Fitting a minibinder to a phosphoglycerate mutase

A glutamate projects from a helix of phosphoglycerate mutase from Desulfovibrionaceae, placing a negative charge beside a nonpolar patch of leucine, alanine and phenylalanine. This surface and a neighboring loop form the site for a minibinder of 74 residues.

The target sequence: MIVLIRHGEIEGGKGRAVGQINLPLSEKGLTQAAQLADSLSTFQPRRIYCSPLTRTVQTVSFIEKRCSLKAIHVPEIKEINLGEWEGIDFAELKERSPQDYQKRGEDIAGFRAPGGENFNDLEQRVSSFLDSLDDKEPVIAVTHAGVIRTVLHIVLDFPLDNIFRMKPDYCHATVIARNKRGFSLQAYNLPPTSGLGDHLLTLMPD

The starting binder: MSLIEKFVKKVSKYANEIMKEEGIPYNIMVKQNARVEVILKYGPSDNSESTKASKEEIKEYLKEQLFKEAKKAQ

Structure prediction before any mutation:
Amino acid sequence: MIVLIRHGEIEGGKGRAVGQINLPLSEKGLTQAAQLADSLSTFQPRRIYCSPLTRTVQTVSFIEKRCSLKAIHVPEIKEINLGEWEGIDFAELKERSPQDYQKRGEDIAGFRAPGGENFNDLEQRVSSFLDSLDDKEPVIAVTHAGVIRTVLHIVLDFPLDNIFRMKPDYCHATVIARNKRGFSLQAYNLPPTSGLGDHLLTLMPD
Amino acid sequence: MSLIEKFVKKVSKYANEIMKEEGIPYNIMVKQNARVEVILKYGPSDNSESTKASKEEIKEYLKEQLFKEAKKAQ
Repeated sequence: MIVLIRHGEIEGGKGRAVGQINLPLSEKGLTQAAQLADSLSTFQPRRIYCSPLTRTVQTVSFIEKRCSLKAIHVPEIKEINLGEWEGIDFAELKERSPQDYQKRGEDIAGFRAPGGENFNDLEQRVSSFLDSLDDKEPVIAVTHAGVIRTVLHIVLDFPLDNIFRMKPDYCHATVIARNKRGFSLQAYNLPPTSGLGDHLLTLMPD
Repeated sequence: MSLIEKFVKKVSKYANEIMKEEGIPYNIMVKQNARVEVILKYGPSDNSESTKASKEEIKEYLKEQLFKEAKKAQ
């Protein structure tokens, strides 16, 4: 069982291109992360992974404290690199580079901001992470919306053009399980509320 | 408003006051990293224990974390 968790809400990212730009959790994001850790109750992962970005490290700190485990930092589950677009308002990007902005909307899978990644690049490194995992014990991975969407694309085999129809919320959990040929979706976008840990326990094999 | 939500807001207020009073230049990473440490140490749980630490104890630890983080940011 692999539990994928999106980091808490961030400070100062609204309306901006946020990929690997290293923004911290907001006040609300800190509350969400603390509530998430409490909602795990007695659920105990064998290993915790996290993206090395500040927002994921801050989020995972509450889980580490709860579970008495240190997270393993995994660069492969960093958010998509938006290159020269990082931190720029989308309104400004549309004005500076209207053709590139339009190309992104027309080719979600293939568009790459200057110095950045596209979703095909992200899929490659996310697949590498999934292939590296041991499926015998429950794991938690604290990561980003783009990574969780990419995992869902891999698991459910839907077109990348539809990837933004998947809307993982802050500190919500998406659960996948390994089988003989890959992964299956067990639960999507579980809220960080009372009973989350008990729900995760019900999804575990006997 | 939950106990943890009230606590996080209180810690945020103290961080702003201390940074101003101590002349620590505003830096969102310094502030947030210090707040994480305080919430980890003193934050209430869903099992409804209010923190037993005094305001003075929380502020002193928060000040310590703010200076520690400010040095890292240099």

All structures and binding changes described here are computed predictions, and none has been checked by experiment.

The glutamate is target E27, and binder V8, K9, S12 and R35 gather around it in the starting model. The binder's second helix lies against the target loop at P24, while its third helix brings V36, I39 and L40 up to target F62. Each variant makes one replacement in the working design, meaning the best design so far, and is compared with it.

S12A changes a serine in the binder's first helix that hydrogen bonds to target E27. The variant scores far below the starting design. It cannot be placed reliably on the target, so its contacts are unknown. Alanine is serine without the hydroxyl, which makes the lost bond to the glutamate a likely cause. The serine stays.

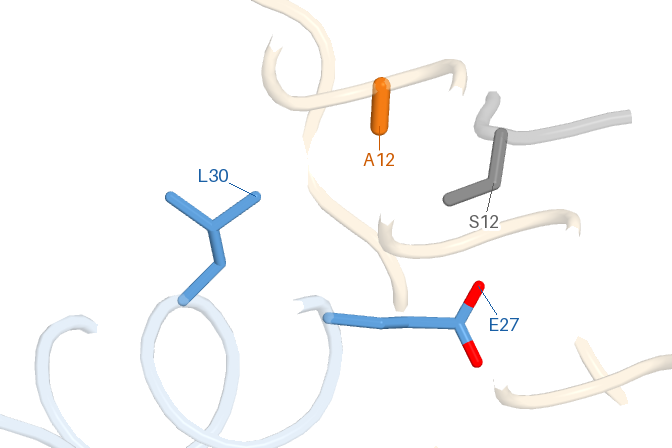
S12A is overlaid on the earlier design's pose, with the old side chain in gray, the new one in orange and target E27 and L30 in blue. Here and below, any dashes link polar atoms that lie close in one sampled model; the text follows the consensus of the predictions, so the two can differ.

Q32S shortens a glutamine in the loop between the binder's second and third helices, where it rests against target P24 and hydrogen bonds to the backbone of target L25. This replacement is predicted to boost binding and joins the working design. S32 makes a backbone hydrogen bond with target Q58, and its neighbors trade roles: binder R35 takes over the bond to L25, and binder V30 meets P24. Binder I28 and M29 leave that proline, and I28 also leaves target E11. The smaller residue may let this whole stretch settle into a better fit.

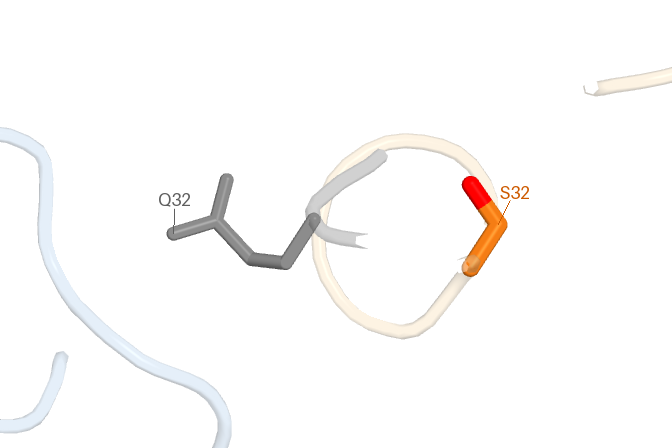
Q32S is shown with the old binder overlaid on the new pose and no target residue near enough to draw.

S12N exchanges the serine that bonds to target E27 for a somewhat larger amide. The variant comes out ahead in the prediction and becomes the working design. Asparagine keeps the hydrogen bond and also lies snugly against the glutamate. Together with the alanine result, this suggests that the position needs a hydrogen bond donor and benefits from a little more contact surface.

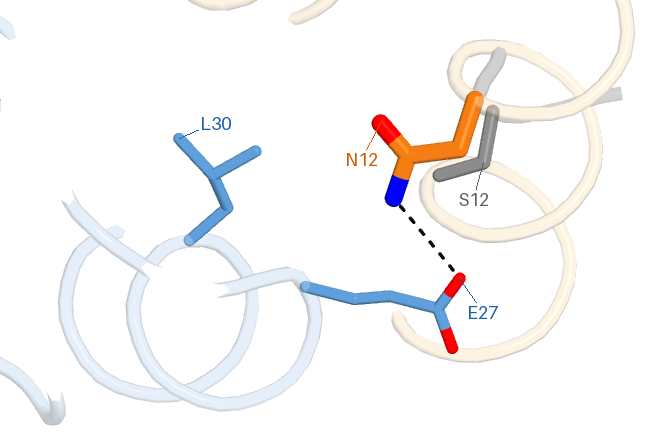
S12N appears beside target E27 and L30.

I39Y puts an aromatic ring in the binder's third helix, where isoleucine nestles against target L30 and F62. The result is a much poorer predicted binder, so isoleucine is retained. Tyrosine still meets F62 but touches target A34 in place of L30, and elsewhere binder Y26 gains a hydrogen bond to target E11. The long, flat side chain probably fits the space between leucine and phenylalanine less well than a compact, branched one.

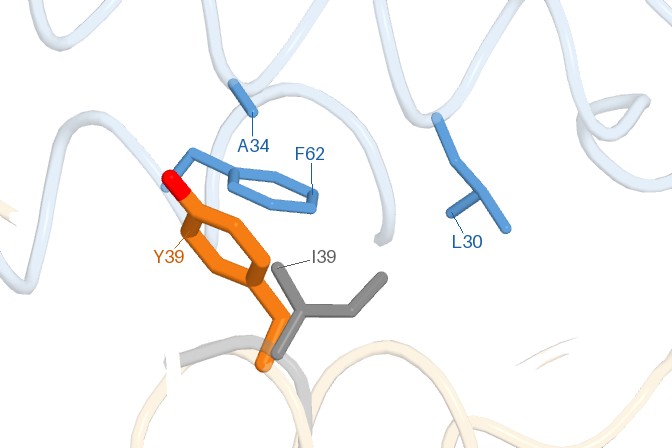
I39Y is shown with target L30, A34 and F62.

One position along, L40V trims a leucine that leans on target F62 and K65. The prediction puts this variant far behind, and it is dropped. Valine reaches both of the same residues, but binder R35 loses its bond to the target L25 backbone and binder V36 parts from target Q58. The bond from binder Y26 to target E11 appears again. Valine is shorter and less comfortable in a helix than leucine, so keeping its own contacts may pull the rest of the helix out of position.

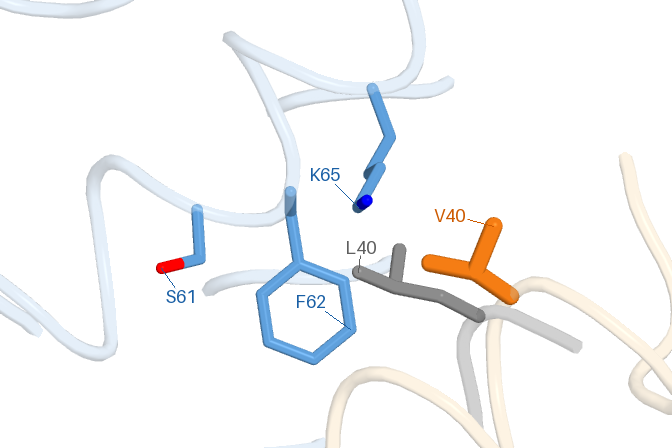
L40V is drawn with target S61, F62 and K65.

V30M lengthens a residue in the binder's second helix that touches target P24 and makes a backbone hydrogen bond with target Q58. It scores above the working design and is carried forward. Methionine preserves both interactions, and the new contacts come from next door: binder K31 now hydrogen bonds to the backbone of target N22 and lies against target P24 and T54. A flexible, unbranched side chain may help the segment sit so that the lysine can reach the surface.

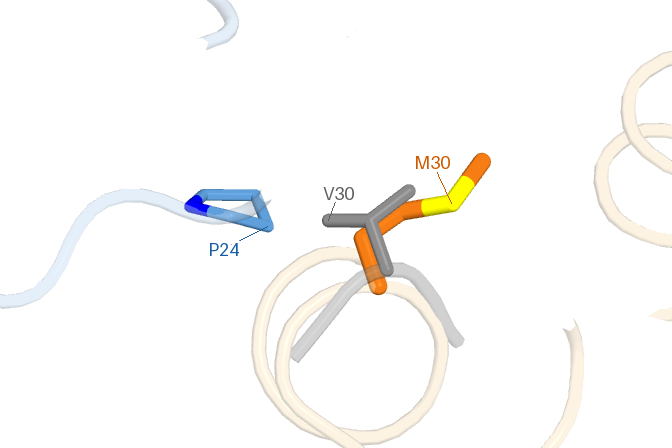
V30M is shown next to target P24.

R35M removes the charged tip from a residue in the binder's third helix, an arginine that bonds to the target L25 backbone and presses against target L30. The replacement is predicted to diminish binding sharply, and arginine stays. No dependable bound arrangement emerges for the variant. Methionine can mimic the nonpolar stem of arginine, but its side chain cannot donate a hydrogen bond, so the likely loss is the polar link to the target loop.

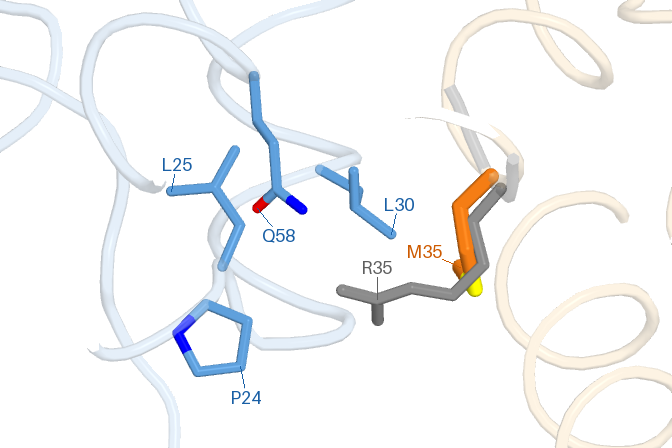
R35M is overlaid on the earlier design's pose among target P24, L25, L30 and Q58.

K10M changes a lysine in the binder's first helix that has no lasting contact with the target. The variant scores about level with the working design and is not adopted. Methionine finds no partner either, which probably explains why losing the charge matters so little.

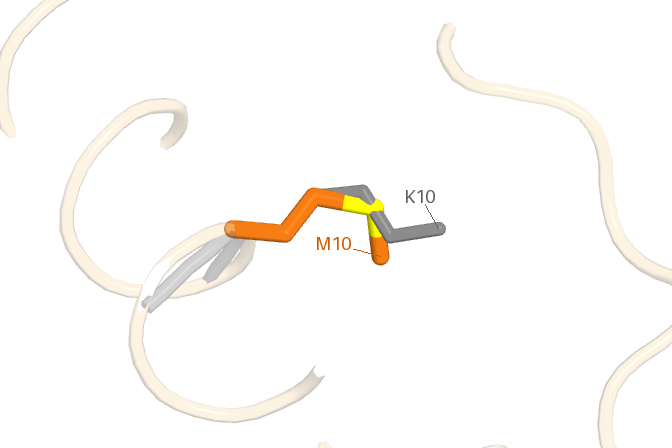
K10M is shown with no target residue in drawing range.

N47D adds a negative charge to the loop after the binder's third helix, at an asparagine with no regular target partner. Predicted binding is essentially unchanged, and asparagine remains. The aspartate also stays free of the target, apparently too far away for its charge to count.

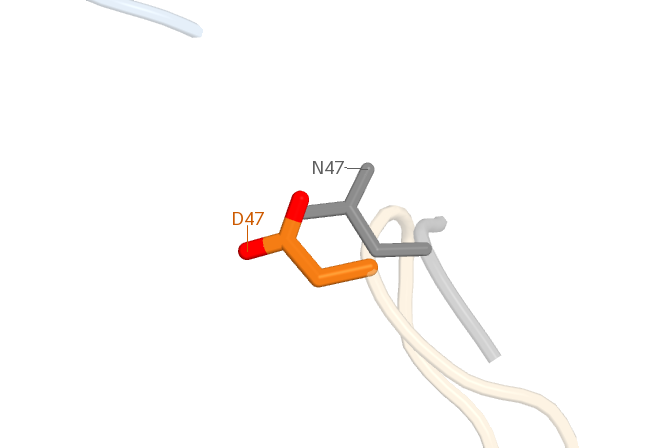
N47D appears without any target residue close enough to include.

In the same binder loop, S45E replaces a serine that only grazes target D38. The prediction is roughly a tie, leaving the working design as it is. Glutamate makes no persistent contact, so it may simply turn toward solvent and avoid the like charge of D38.

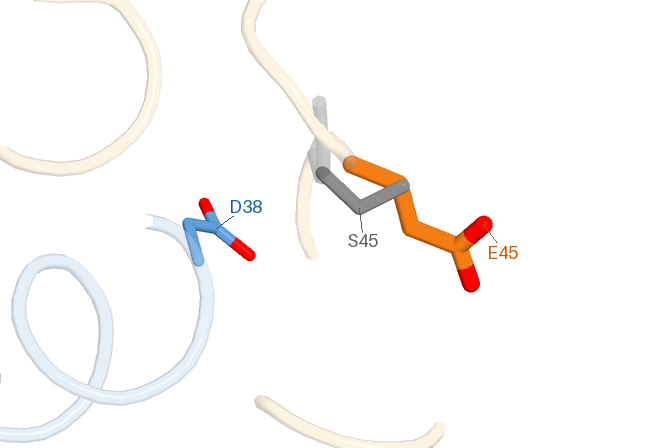
S45E is shown near target D38.

D46N neutralizes a binder loop aspartate that sits against target D38, close to its negative charge, while forming a salt bridge with target R66. The variant comes out about even and is not kept. Asparagine still touches D38, but both the repulsion and the salt bridge are gone. The two changes may offset each other, or both may be weak to begin with.

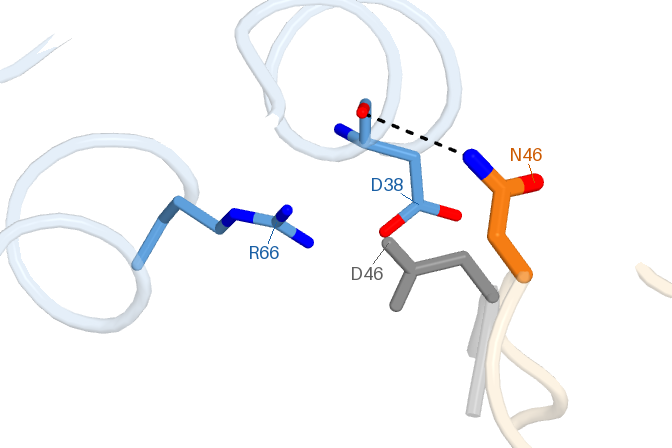
D46N is drawn with target D38 and R66.

E60A cuts back a glutamate in the binder's fourth helix that does not consistently touch the target. It is neither a better nor a poorer predicted binder to any clear degree, and glutamate stays. Alanine is equally uninvolved, and since it suits helices it probably leaves the fold undisturbed.

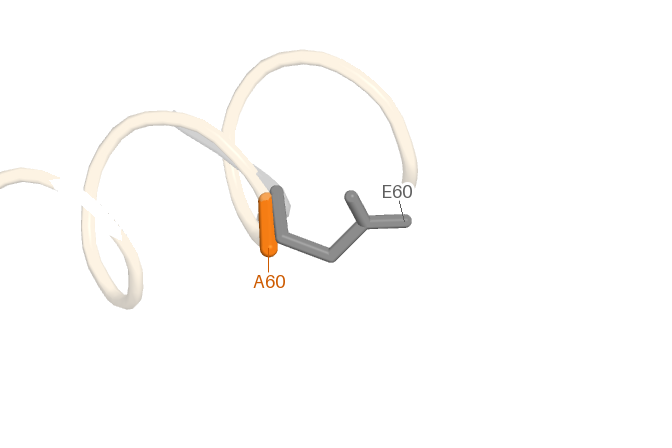
E60A is shown with no target residue near enough to draw.

N33Q extends an asparagine at the start of the binder's third helix that hydrogen bonds to target S61. The two designs score much the same, so asparagine is retained. Glutamine gives up the bond and just brushes target Q58, while binder L40 picks up a contact with S61. That contact may compensate, or the original bond may contribute little.

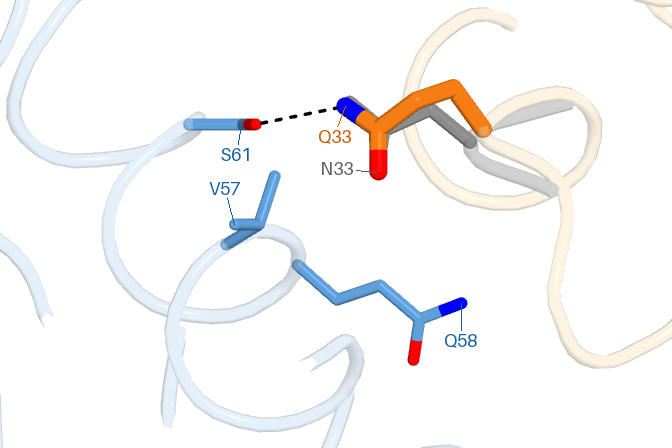
N33Q appears with target V57, Q58 and S61.

K9R swaps one positive residue for another in the binder's first helix, where lysine forms a salt bridge with target E27. Predicted binding holds about steady, and the replacement is left out. Arginine keeps the bridge and adds close contact with the glutamate. Either residue seems able to supply the charge, with no evident reward for the extra surface.

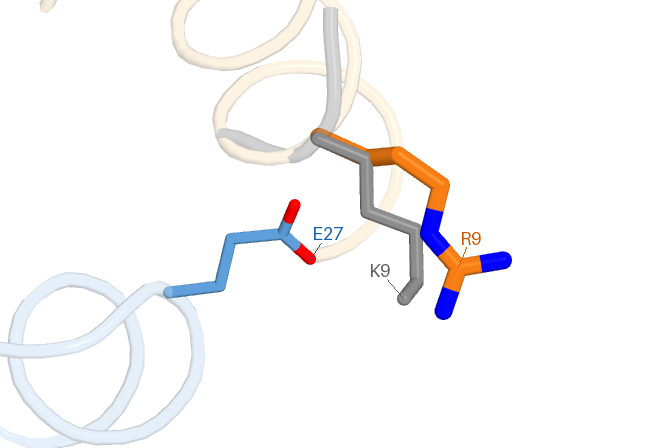
K9R is shown beside target E27.

D46R reverses the charge of the binder aspartate that lies against target D38 and pairs with target R66. This variant also comes out about level in the prediction, and aspartate remains. Arginine makes a backbone hydrogen bond with D38 and both touches and hydrogen bonds to target S41, but it now brings a positive charge close to R66. Because the target offers both charges here, either sign may meet a mixed reception, which would fit the similar results for aspartate, asparagine and arginine.

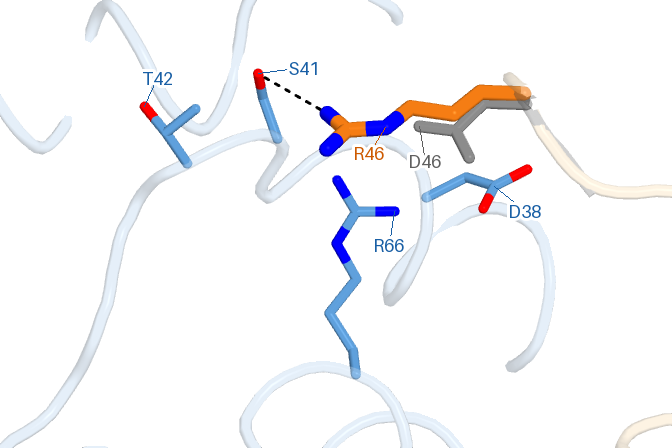
D46R is drawn with target D38, S41, T42 and R66.

The best design overall is S12N/V30M/Q32S, which scores far above the starting binder and has a confidently modelled interface.

Its sequence: MSLIEKFVKKVNKYANEIMKEEGIPYNIMMKSNARVEVILKYGPSDNSESTKASKEEIKEYLKEQLFKEAKKAQ

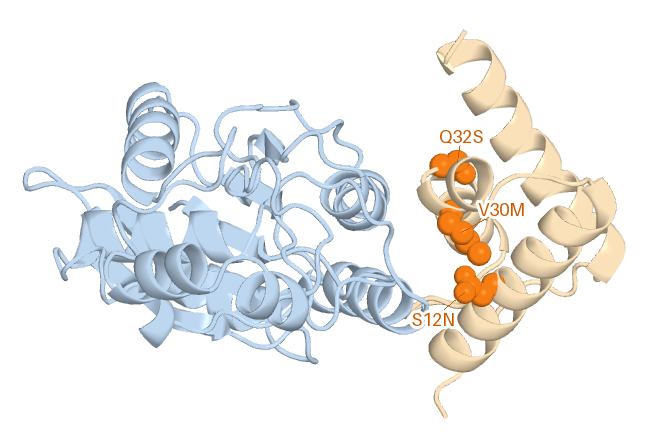
The final complex shows the target in pale blue and the binder in pale orange, with orange spheres for the side chains changed by S12N/V30M/Q32S.

The predictions favor a binder that meets target E27 with polar partners. At binder position 12 that means a hydrogen bond donor, with asparagine preferred to serine, while lysine and arginine serve about equally at position 9. Along the target loop from N22 to L25, they favor arginine at binder position 35 to bond to the backbone, a small serine at 32 and a flexible methionine at 30. Those last two appear to help partly through the contacts their neighbors make.

Over the nonpolar patch around target L30 and F62, the predictions favor aliphatic side chains of closely matched size and shape, isoleucine at binder position 39 and leucine at 40. The replacements tried at binder positions 10, 33, 45, 46, 47 and 60 make little predicted difference. The changes to avoid are a bulky tyrosine at 39, a shorter valine at 40, and nonpolar replacements that take away the hydrogen bonds at 12 and 35.